Student: A phenylalanine stands out on one helix of this site, amid other hydrophobic side chains. The protein is a MaoC-like dehydratase from Alphaproteobacteria, and the binder is a 70-residue minibinder.

Target: MAGRHFDEWQVGDKLTHEIRRTVTEADNLFFTVMTHNPQPLHLDVEAARESEFGQILVNGTYTFSLMVGLSVGDTTLGTLVANLGYDKLVMPKPVFIGDTLHATSEVIALRESKSRPDTGIVTFLHEAVNQRGEVVCRCERSALLKKSA

Starting binder: MSLEEQFEQILDQLIEAARRGDDAGWNAALEAMKRVLQQLEAEGFDFQGAPRVRRKIAELARAMQEAWRQ

Modelled complex:
Amino acid sequence: MAGRHFDEWQVGDKLTHEIRRTVTEADNLFFTVMTHNPQPLHLDVEAARESEFGQILVNGTYTFSLMVGLSVGDTTLGTLVANLGYDKLVMPKPVFIGDTLHATSEVIALRESKSRPDTGIVTFLHEAVNQRGEVVCRCERSALLKKSA
Amino acid sequence: MSLEEQFEQILDQLIEAARRGDDAGWNAALEAMKRVLQQLEAEGFDFQGAPRVRRKIAELARAMQEAWRQ
Repeated sequence: MAGRHFDEWQVGDKLTHEIRRTVTEADNLFFTVMTHNPQPLHLDVEAARESEFGQILVNGTYTFSLMVGLSVGDTTLGTLVANLGYDKLVMPKPVFIGDTLHATSEVIALRESKSRPDTGIVTFLHEAVNQRGEVVCRCERSALLKKSA
Repeated sequence: MSLEEQFEQILDQLIEAARRGDDAGWNAALEAMKRVLQQLEAEGFDFQGAPRVRRKIAELARAMQEAWRQ
């Protein structure tokens, strides 16, 4: 796995990332507690049973972090200067314990940096997809990347 | 002490730290939790079949909510 420099990307480039993750109870519990999220939907089996979901709802911010992490190895590893921001984060479908997720990325925009001429900005459309082919998370990530020598 | 009992003690430590605003105690309990959870997962621990653990997780959620209201 290796990232590409800014000048090695084209709008419309699309990747299906190979690593998959089955979400465990430990994943959801540790992430939610570590980030100080007290939401009963993610932690309390009885409260979740009473919800429209009928079971523990995986913390959407965990799913978001996983989605981005699954994309790094063959997009920006070794070429990232910084992430500039994330836009349009949505969770179209719920995630439950036991769901197996993978991610896809598409380059939707490229922009030169005038203030930092040895870099450029790539905007990725990231999606997380479950074992049923449903999109469970989506965002647009703007990444400041090094140019090749 | 069993891994389940160790985990119950860690949950109690997190509950107490949340209620007192004890950042050092919270961080220490989180480090212990990380190791014990990895071991429980490797053993195939059944969280759904552990009612004391589930009750303590629900209590932790409440303690964390109470900390936000202070």

Tutor: That residue is the target's F30, and the binder lays its second and third helices over the surrounding surface. Every structure and outcome here is a model's prediction, a presumably reasonable guess with no measurement behind it.

Student: The first round is F to Y at position 47, in a binder loop that rests against the target's E25. How does it compare?

Tutor: It ranks about level, so the start remains the incumbent, the design to beat. Tyrosine still lies against E25, and its hydroxyl brings no evident gain.

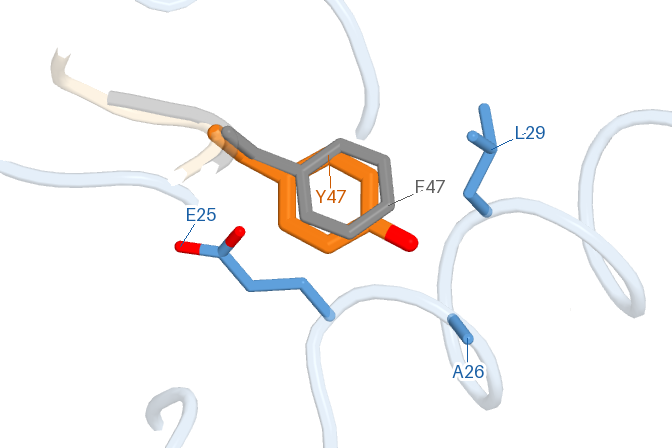
F to Y at position 47 near target E25, A26 and L29, with the old side chain gray, the new one orange and target residues blue. In every panel, a dashed line is a polar contact in that particular model; only those that persist from model to model count as bonds in the text.

Student: What about L to I at position 30 with M to Q at position 33? On helix 2, the leucine touches target M34, and the methionine target L29 and F30.

Tutor: The pair ranks far lower, with no reliable placement on the target. Polar glutamine may suit this greasy patch poorly, or branched isoleucine may fit badly; their effects can't be separated.

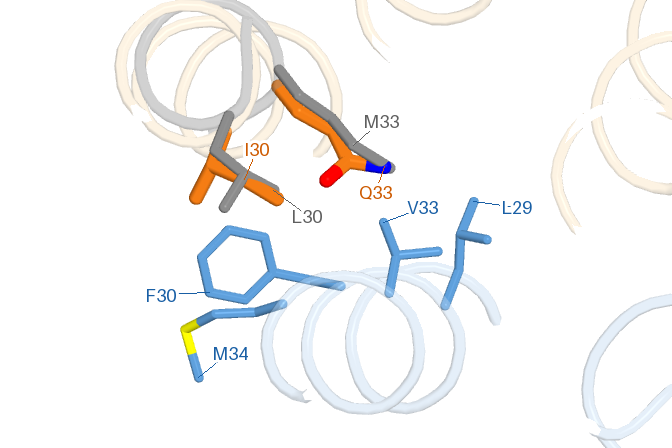
L to I at position 30 and M to Q at position 33, with target L29, F30, V33 and M34.

Student: And K to F at position 34, where the lysine leans on target F30?

Tutor: The ranking hardly moves, and the incumbent stays. Phenylalanine also meets F30, but pairing the rings seems to add little.

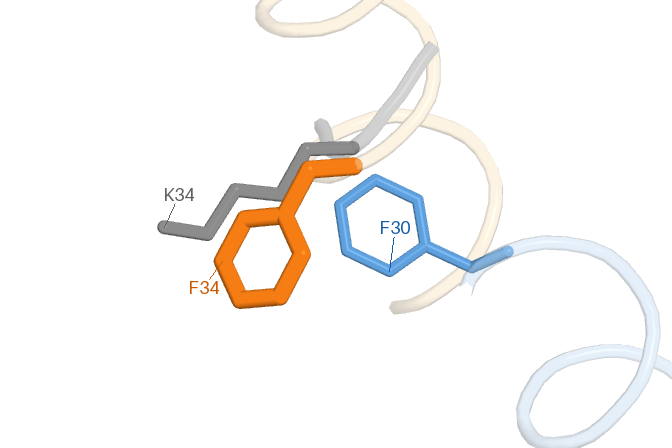
K to F at position 34, beside target F30.

Student: Binder W26, on helix 2, covers target V33 and H36 and hydrogen bonds to that histidine. What does W to T at position 26 do?

Tutor: It ranks much lower, and the model can't settle on a complex. Threonine is probably too small to replace the broad indole surface.

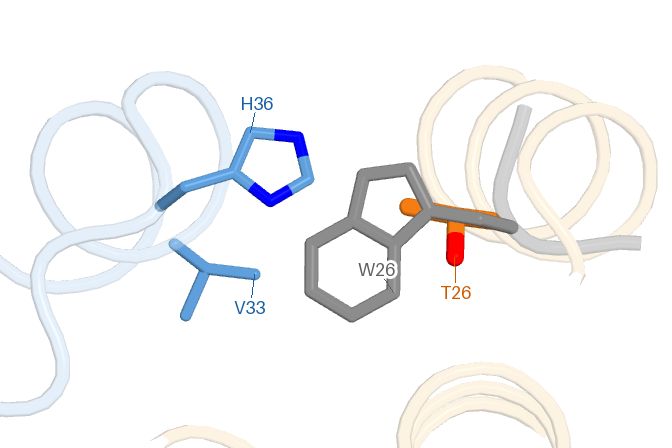
W to T at position 26, with target V33 and H36.

Student: On helix 1, the binder's F7 only grazes target L29. How does F to L at position 7 fare?

Tutor: About the same, so it isn't kept. Leucine has no consistent contact with the target, suggesting that the ring's light touch matters little.

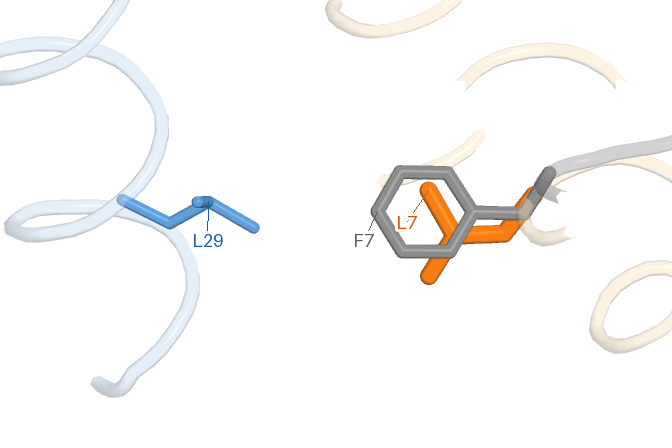
F to L at position 7, near target L29.

Student: And F to M at position 7, replacing that same ring?

Tutor: Again the rank is essentially unchanged. Methionine makes no lasting target contact either, but appears to be an adequate hydrophobic substitute.

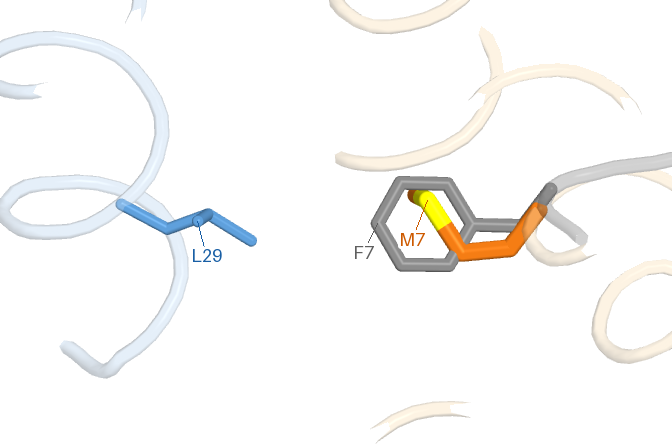
F to M at position 7, near target L29.

Student: Next is I to R at position 57, on helix 3, where isoleucine sits against target L29 and L43.

Tutor: This ranks higher and becomes the incumbent. Arginine forms a salt bridge with target E25 and a hydrogen bond to the backbone of L43. Its long stem can probably lie along the leucines while its charged tip reaches polar partners. Binder Q48 also gains a hydrogen bond to E25.

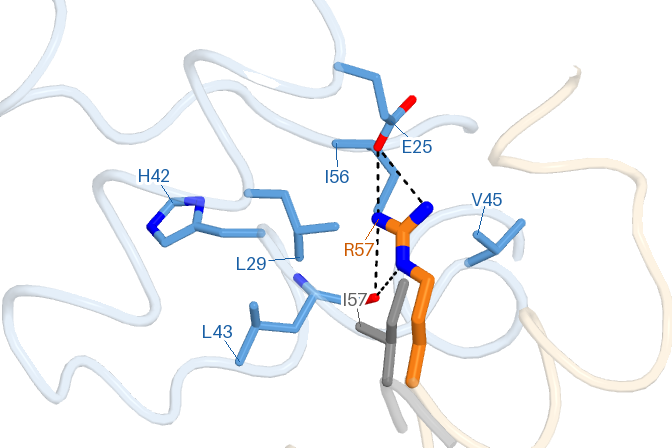
I to R at position 57, among target E25, L29, L43 and V45.

Student: On that design, what does K to G at position 34 do, taking the lysine off target F30?

Tutor: The design ranks higher, and glycine is carried forward. It scarcely reaches F30, while binder E41 trades a hydrogen bond to target T24 for one to the backbone of E25. Removing bulk may let the helix settle differently, though the contacts don't clearly explain the gain.

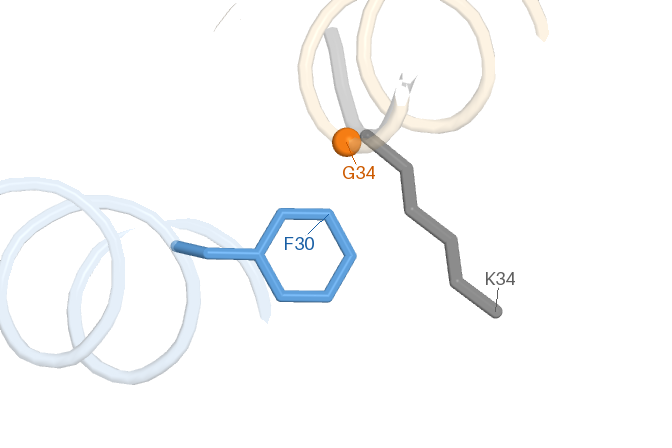
K to G at position 34, beside target F30.

Student: F to Y at position 47 comes up again, with the phenylalanine now touching both E25 and L29 of the target.

Tutor: This time it ranks far lower. Tyrosine keeps only the E25 contact, and binder E41 and Q48 lose their hydrogen bonds to that residue. A hydroxyl that was tolerated earlier may disturb the polar network that has since formed.

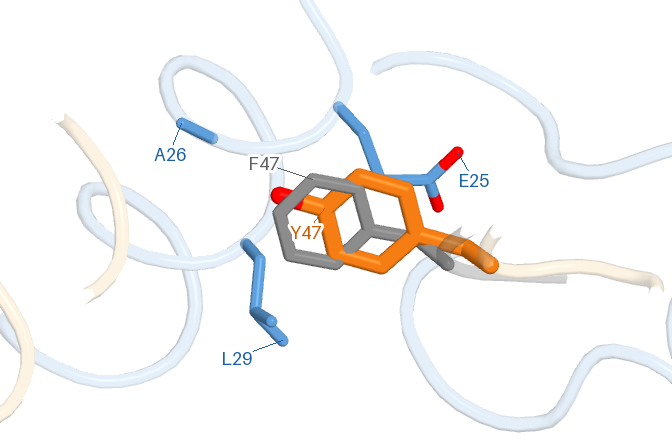
F to Y at position 47, with target E25, A26 and L29.

Student: What of R to G at position 57? The arginine pairs with target E25, lies along L29 and L43, and bonds to the L43 backbone.

Tutor: It falls far below the incumbent, and no convincing complex emerges. Glycine offers neither charge nor packing surface, and may also loosen the helix.

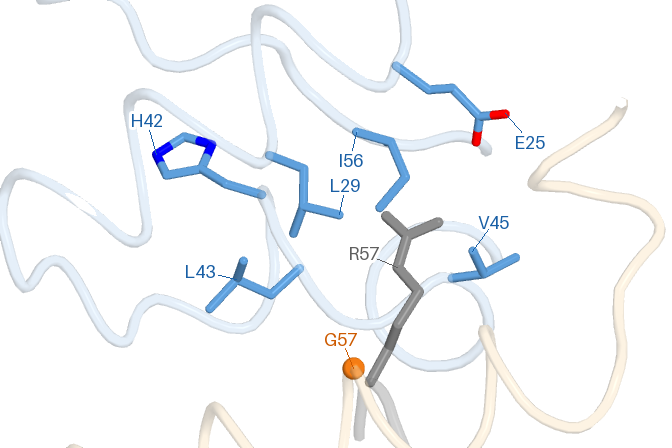
R to G at position 57, among target E25, L29, L43 and V45.

Student: Then F to Q at position 7, where the ring just brushes target L29?

Tutor: Much lower, with the binder's placement uncertain. So faint a contact hardly explains that. Since leucine and methionine were tolerated in the starting design, this position may need a hydrophobic residue for the binder's own core.

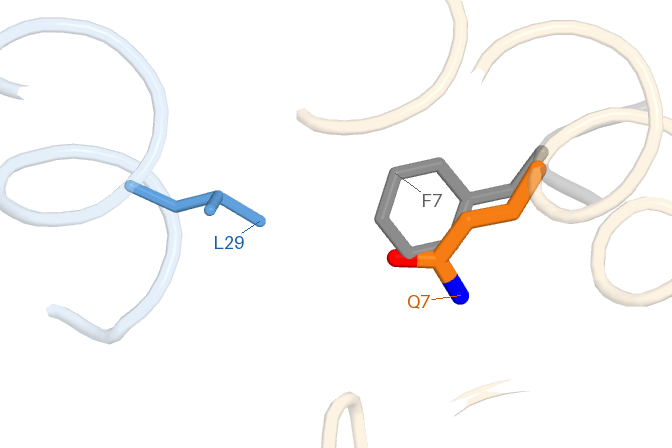
F to Q at position 7, near target L29.

Student: How about F to R at position 47, replacing the ring against target E25 and L29?

Tutor: That ranks far lower, without a dependable binding arrangement. A nearby glutamate doesn't guarantee a useful salt bridge. Binder R57 already pairs with E25, and this spot seems to prefer a nonpolar ring.

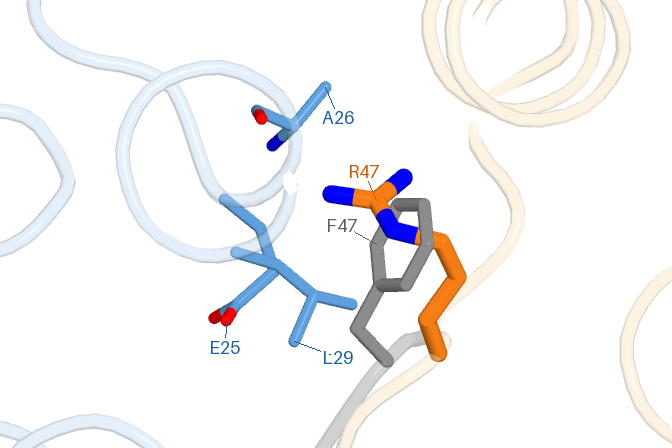
F to R at position 47, with target E25, A26 and L29.

Student: Binder M33 now rests on target F30 and V33. What follows from M to A at position 33?

Tutor: A large drop in rank. Alanine makes no steady contact with the target, and binder L30 loses its contact with F30. The short side chain probably leaves a hole in the hydrophobic patch.

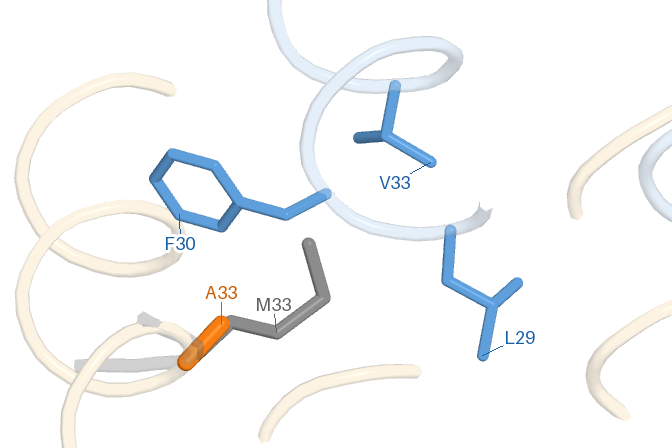
M to A at position 33, facing target L29, F30 and V33.

Student: And A to S at position 61, on helix 3, where alanine touches target L43?

Tutor: Serine ranks higher and joins the incumbent. It keeps the L43 contact and hydrogen bonds to the backbone of target P38, so it seems to add a polar anchor with little extra bulk. Binder W68 also comes to rest on target H36.

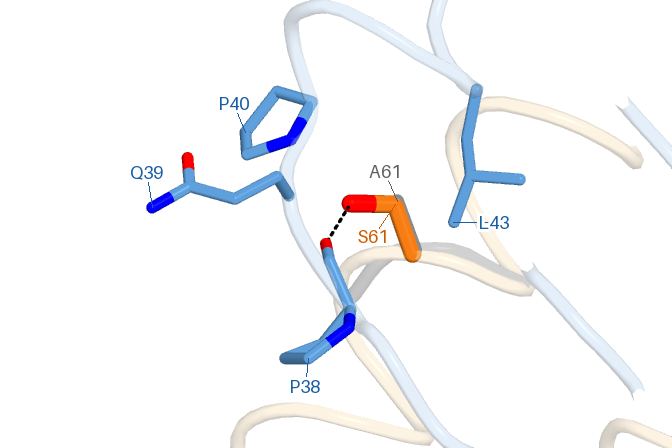
A to S at position 61, with target P38, P40 and L43.

Student: In the binder's loop, Q48 hydrogen bonds to target E25 and touches V45 and I56. How does Q to I at position 48 do?

Tutor: It ranks far lower. Isoleucine retains only the V45 contact, and has no way to donate a side-chain hydrogen bond to E25.

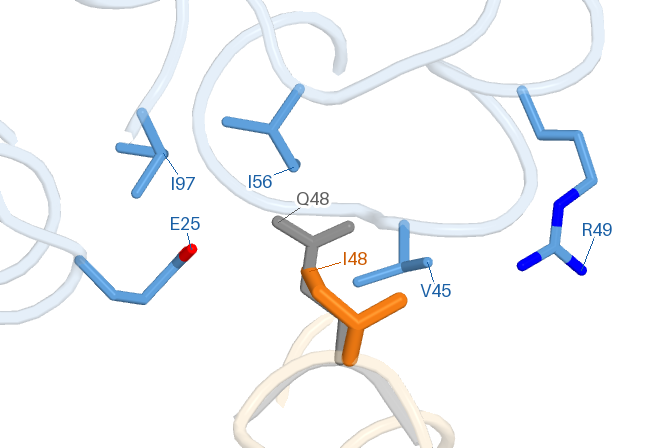
Q to I at position 48, with target E25, V45 and I56.

Student: What about Q to M at position 48, in place of the same E25-bonded glutamine?

Tutor: This too ranks much lower, again touching only V45. Methionine has similar length and flexibility to glutamine, so the missing amide is the likely cause in both rounds.

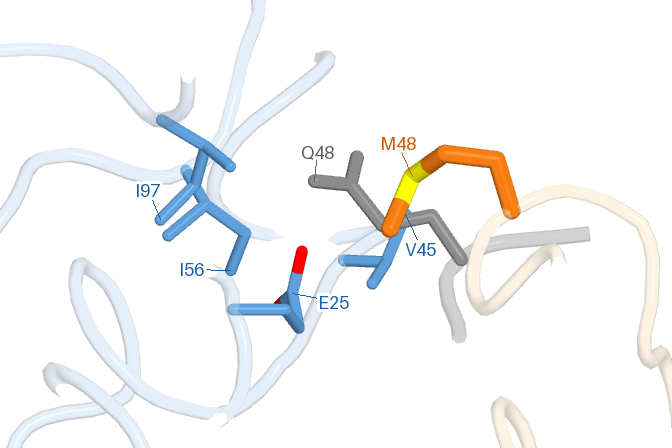
Q to M at position 48, with target E25, V45 and I56.

Student: The next round combines M to F at position 33 and W to Q at position 68. The methionine contacts target F30 and V33, and the tryptophan target H36.

Tutor: Together they rank higher, and both are kept. Binder F33 spans target L29, F30 and V33, while Q68 hydrogen bonds to the H36 backbone and touches P38. Fuller packing or the new bond could be responsible, but neither mutation is tested alone.

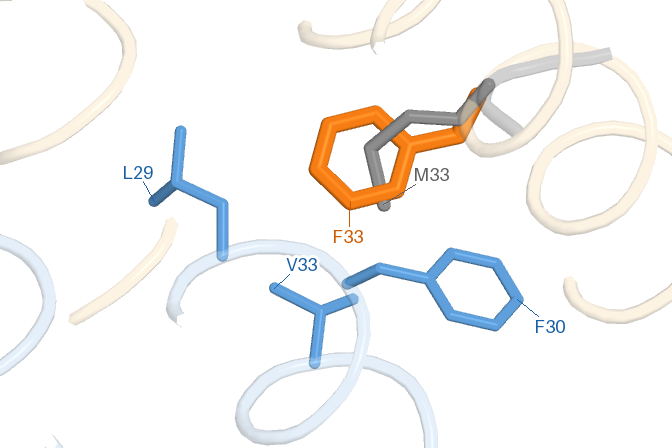
M to F at position 33, facing target L29, F30 and V33.

Student: Then Q to L at position 38 with S to F at position 61? The glutamine skims target A26, and the serine touches target L43 and bonds to the P38 backbone.

Tutor: The combination ranks far lower. Leucine still only skims A26. Phenylalanine meets target P40, L43 and D44 but gives up the serine's bond. Binder E41 loses its bonds to the target backbone, and R57 its packing against L43. The ring may prop the surfaces apart, though the leucine could share the blame.

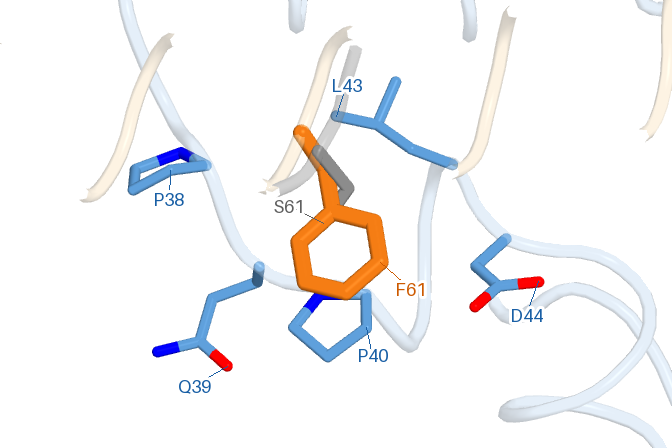
S to F at position 61, with target P38, P40, L43 and D44.

Student: And F to Y at position 33 with E to N at position 41? The ring covers target L29, F30 and V33; the glutamate touches target T24 and A26 and bonds to the backbone of E25 and A26.

Tutor: It ranks well below the incumbent, a large loss. Tyrosine keeps the packing and adds a bond to the L29 backbone. Asparagine still touches T24 and A26 but lacks the glutamate's bonds. Losing those may be the cost, or burying a hydroxyl may be; this round can't tell us which.

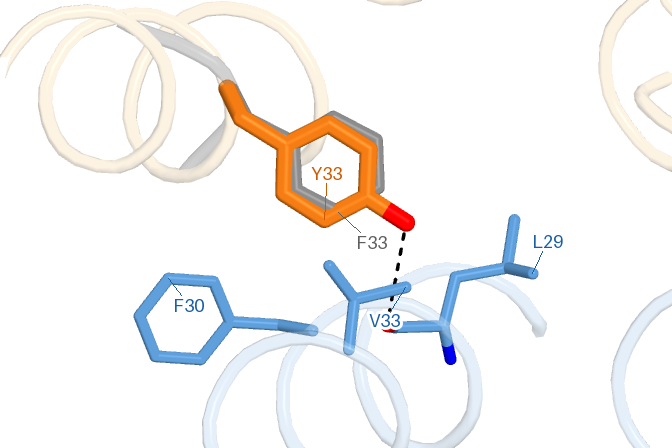
F to Y at position 33, facing target L29, F30 and V33.

Student: Which design is best overall?

Tutor: The one carrying I to R at position 57, K to G at position 34, A to S at position 61, M to F at position 33 and W to Q at position 68. It ranks far higher than the start, and its interface is predicted with confidence.

Final binder: MSLEEQFEQILDQLIEAARRGDDAGWNAALEAFGRVLQQLEAEGFDFQGAPRVRRKRAELSRAMQEAQRQ

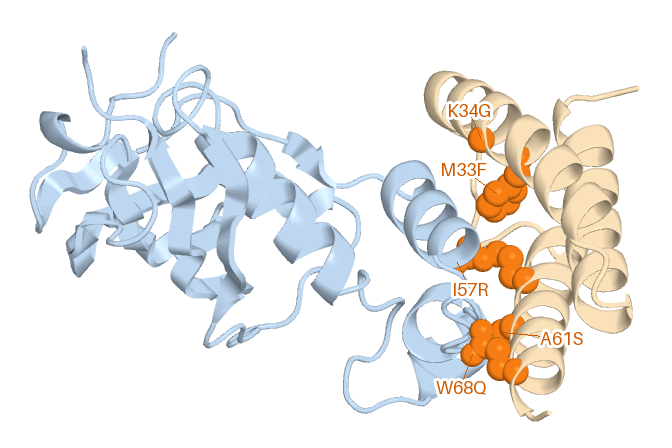
The final complex, with the target pale blue, the binder pale orange and side chains that differ from the start as orange spheres.

Student: So what does this target want from a binder?

Tutor: The predictions favor hydrophobic cover over the target's L29, F30, V33 and M34, supplied by binder L30, F33 and L37, with a large W26 reaching H36. Beside target F30, glycine does well at binder position 34, at least with R57 present.

Around target E25, they favor specific polar partners: arginine at binder position 57 for the salt bridge and glutamine at 48 for a hydrogen bond, with phenylalanine at 47 alongside. Glutamate at 41 bonds to the nearby backbone, though its contribution is never isolated. Along the target's loop from H36 to P38, they favor backbone hydrogen bonds from a small serine at 61 and possibly glutamine at 68.

The changes predicted to hurt are shrinking binder residues 26, 33 or 57, making 48 hydrophobic, making 7 polar, and putting tyrosine or arginine at 47 once the E25 network is in place. Bulk at 61 is suspect too, on the evidence of a paired mutation.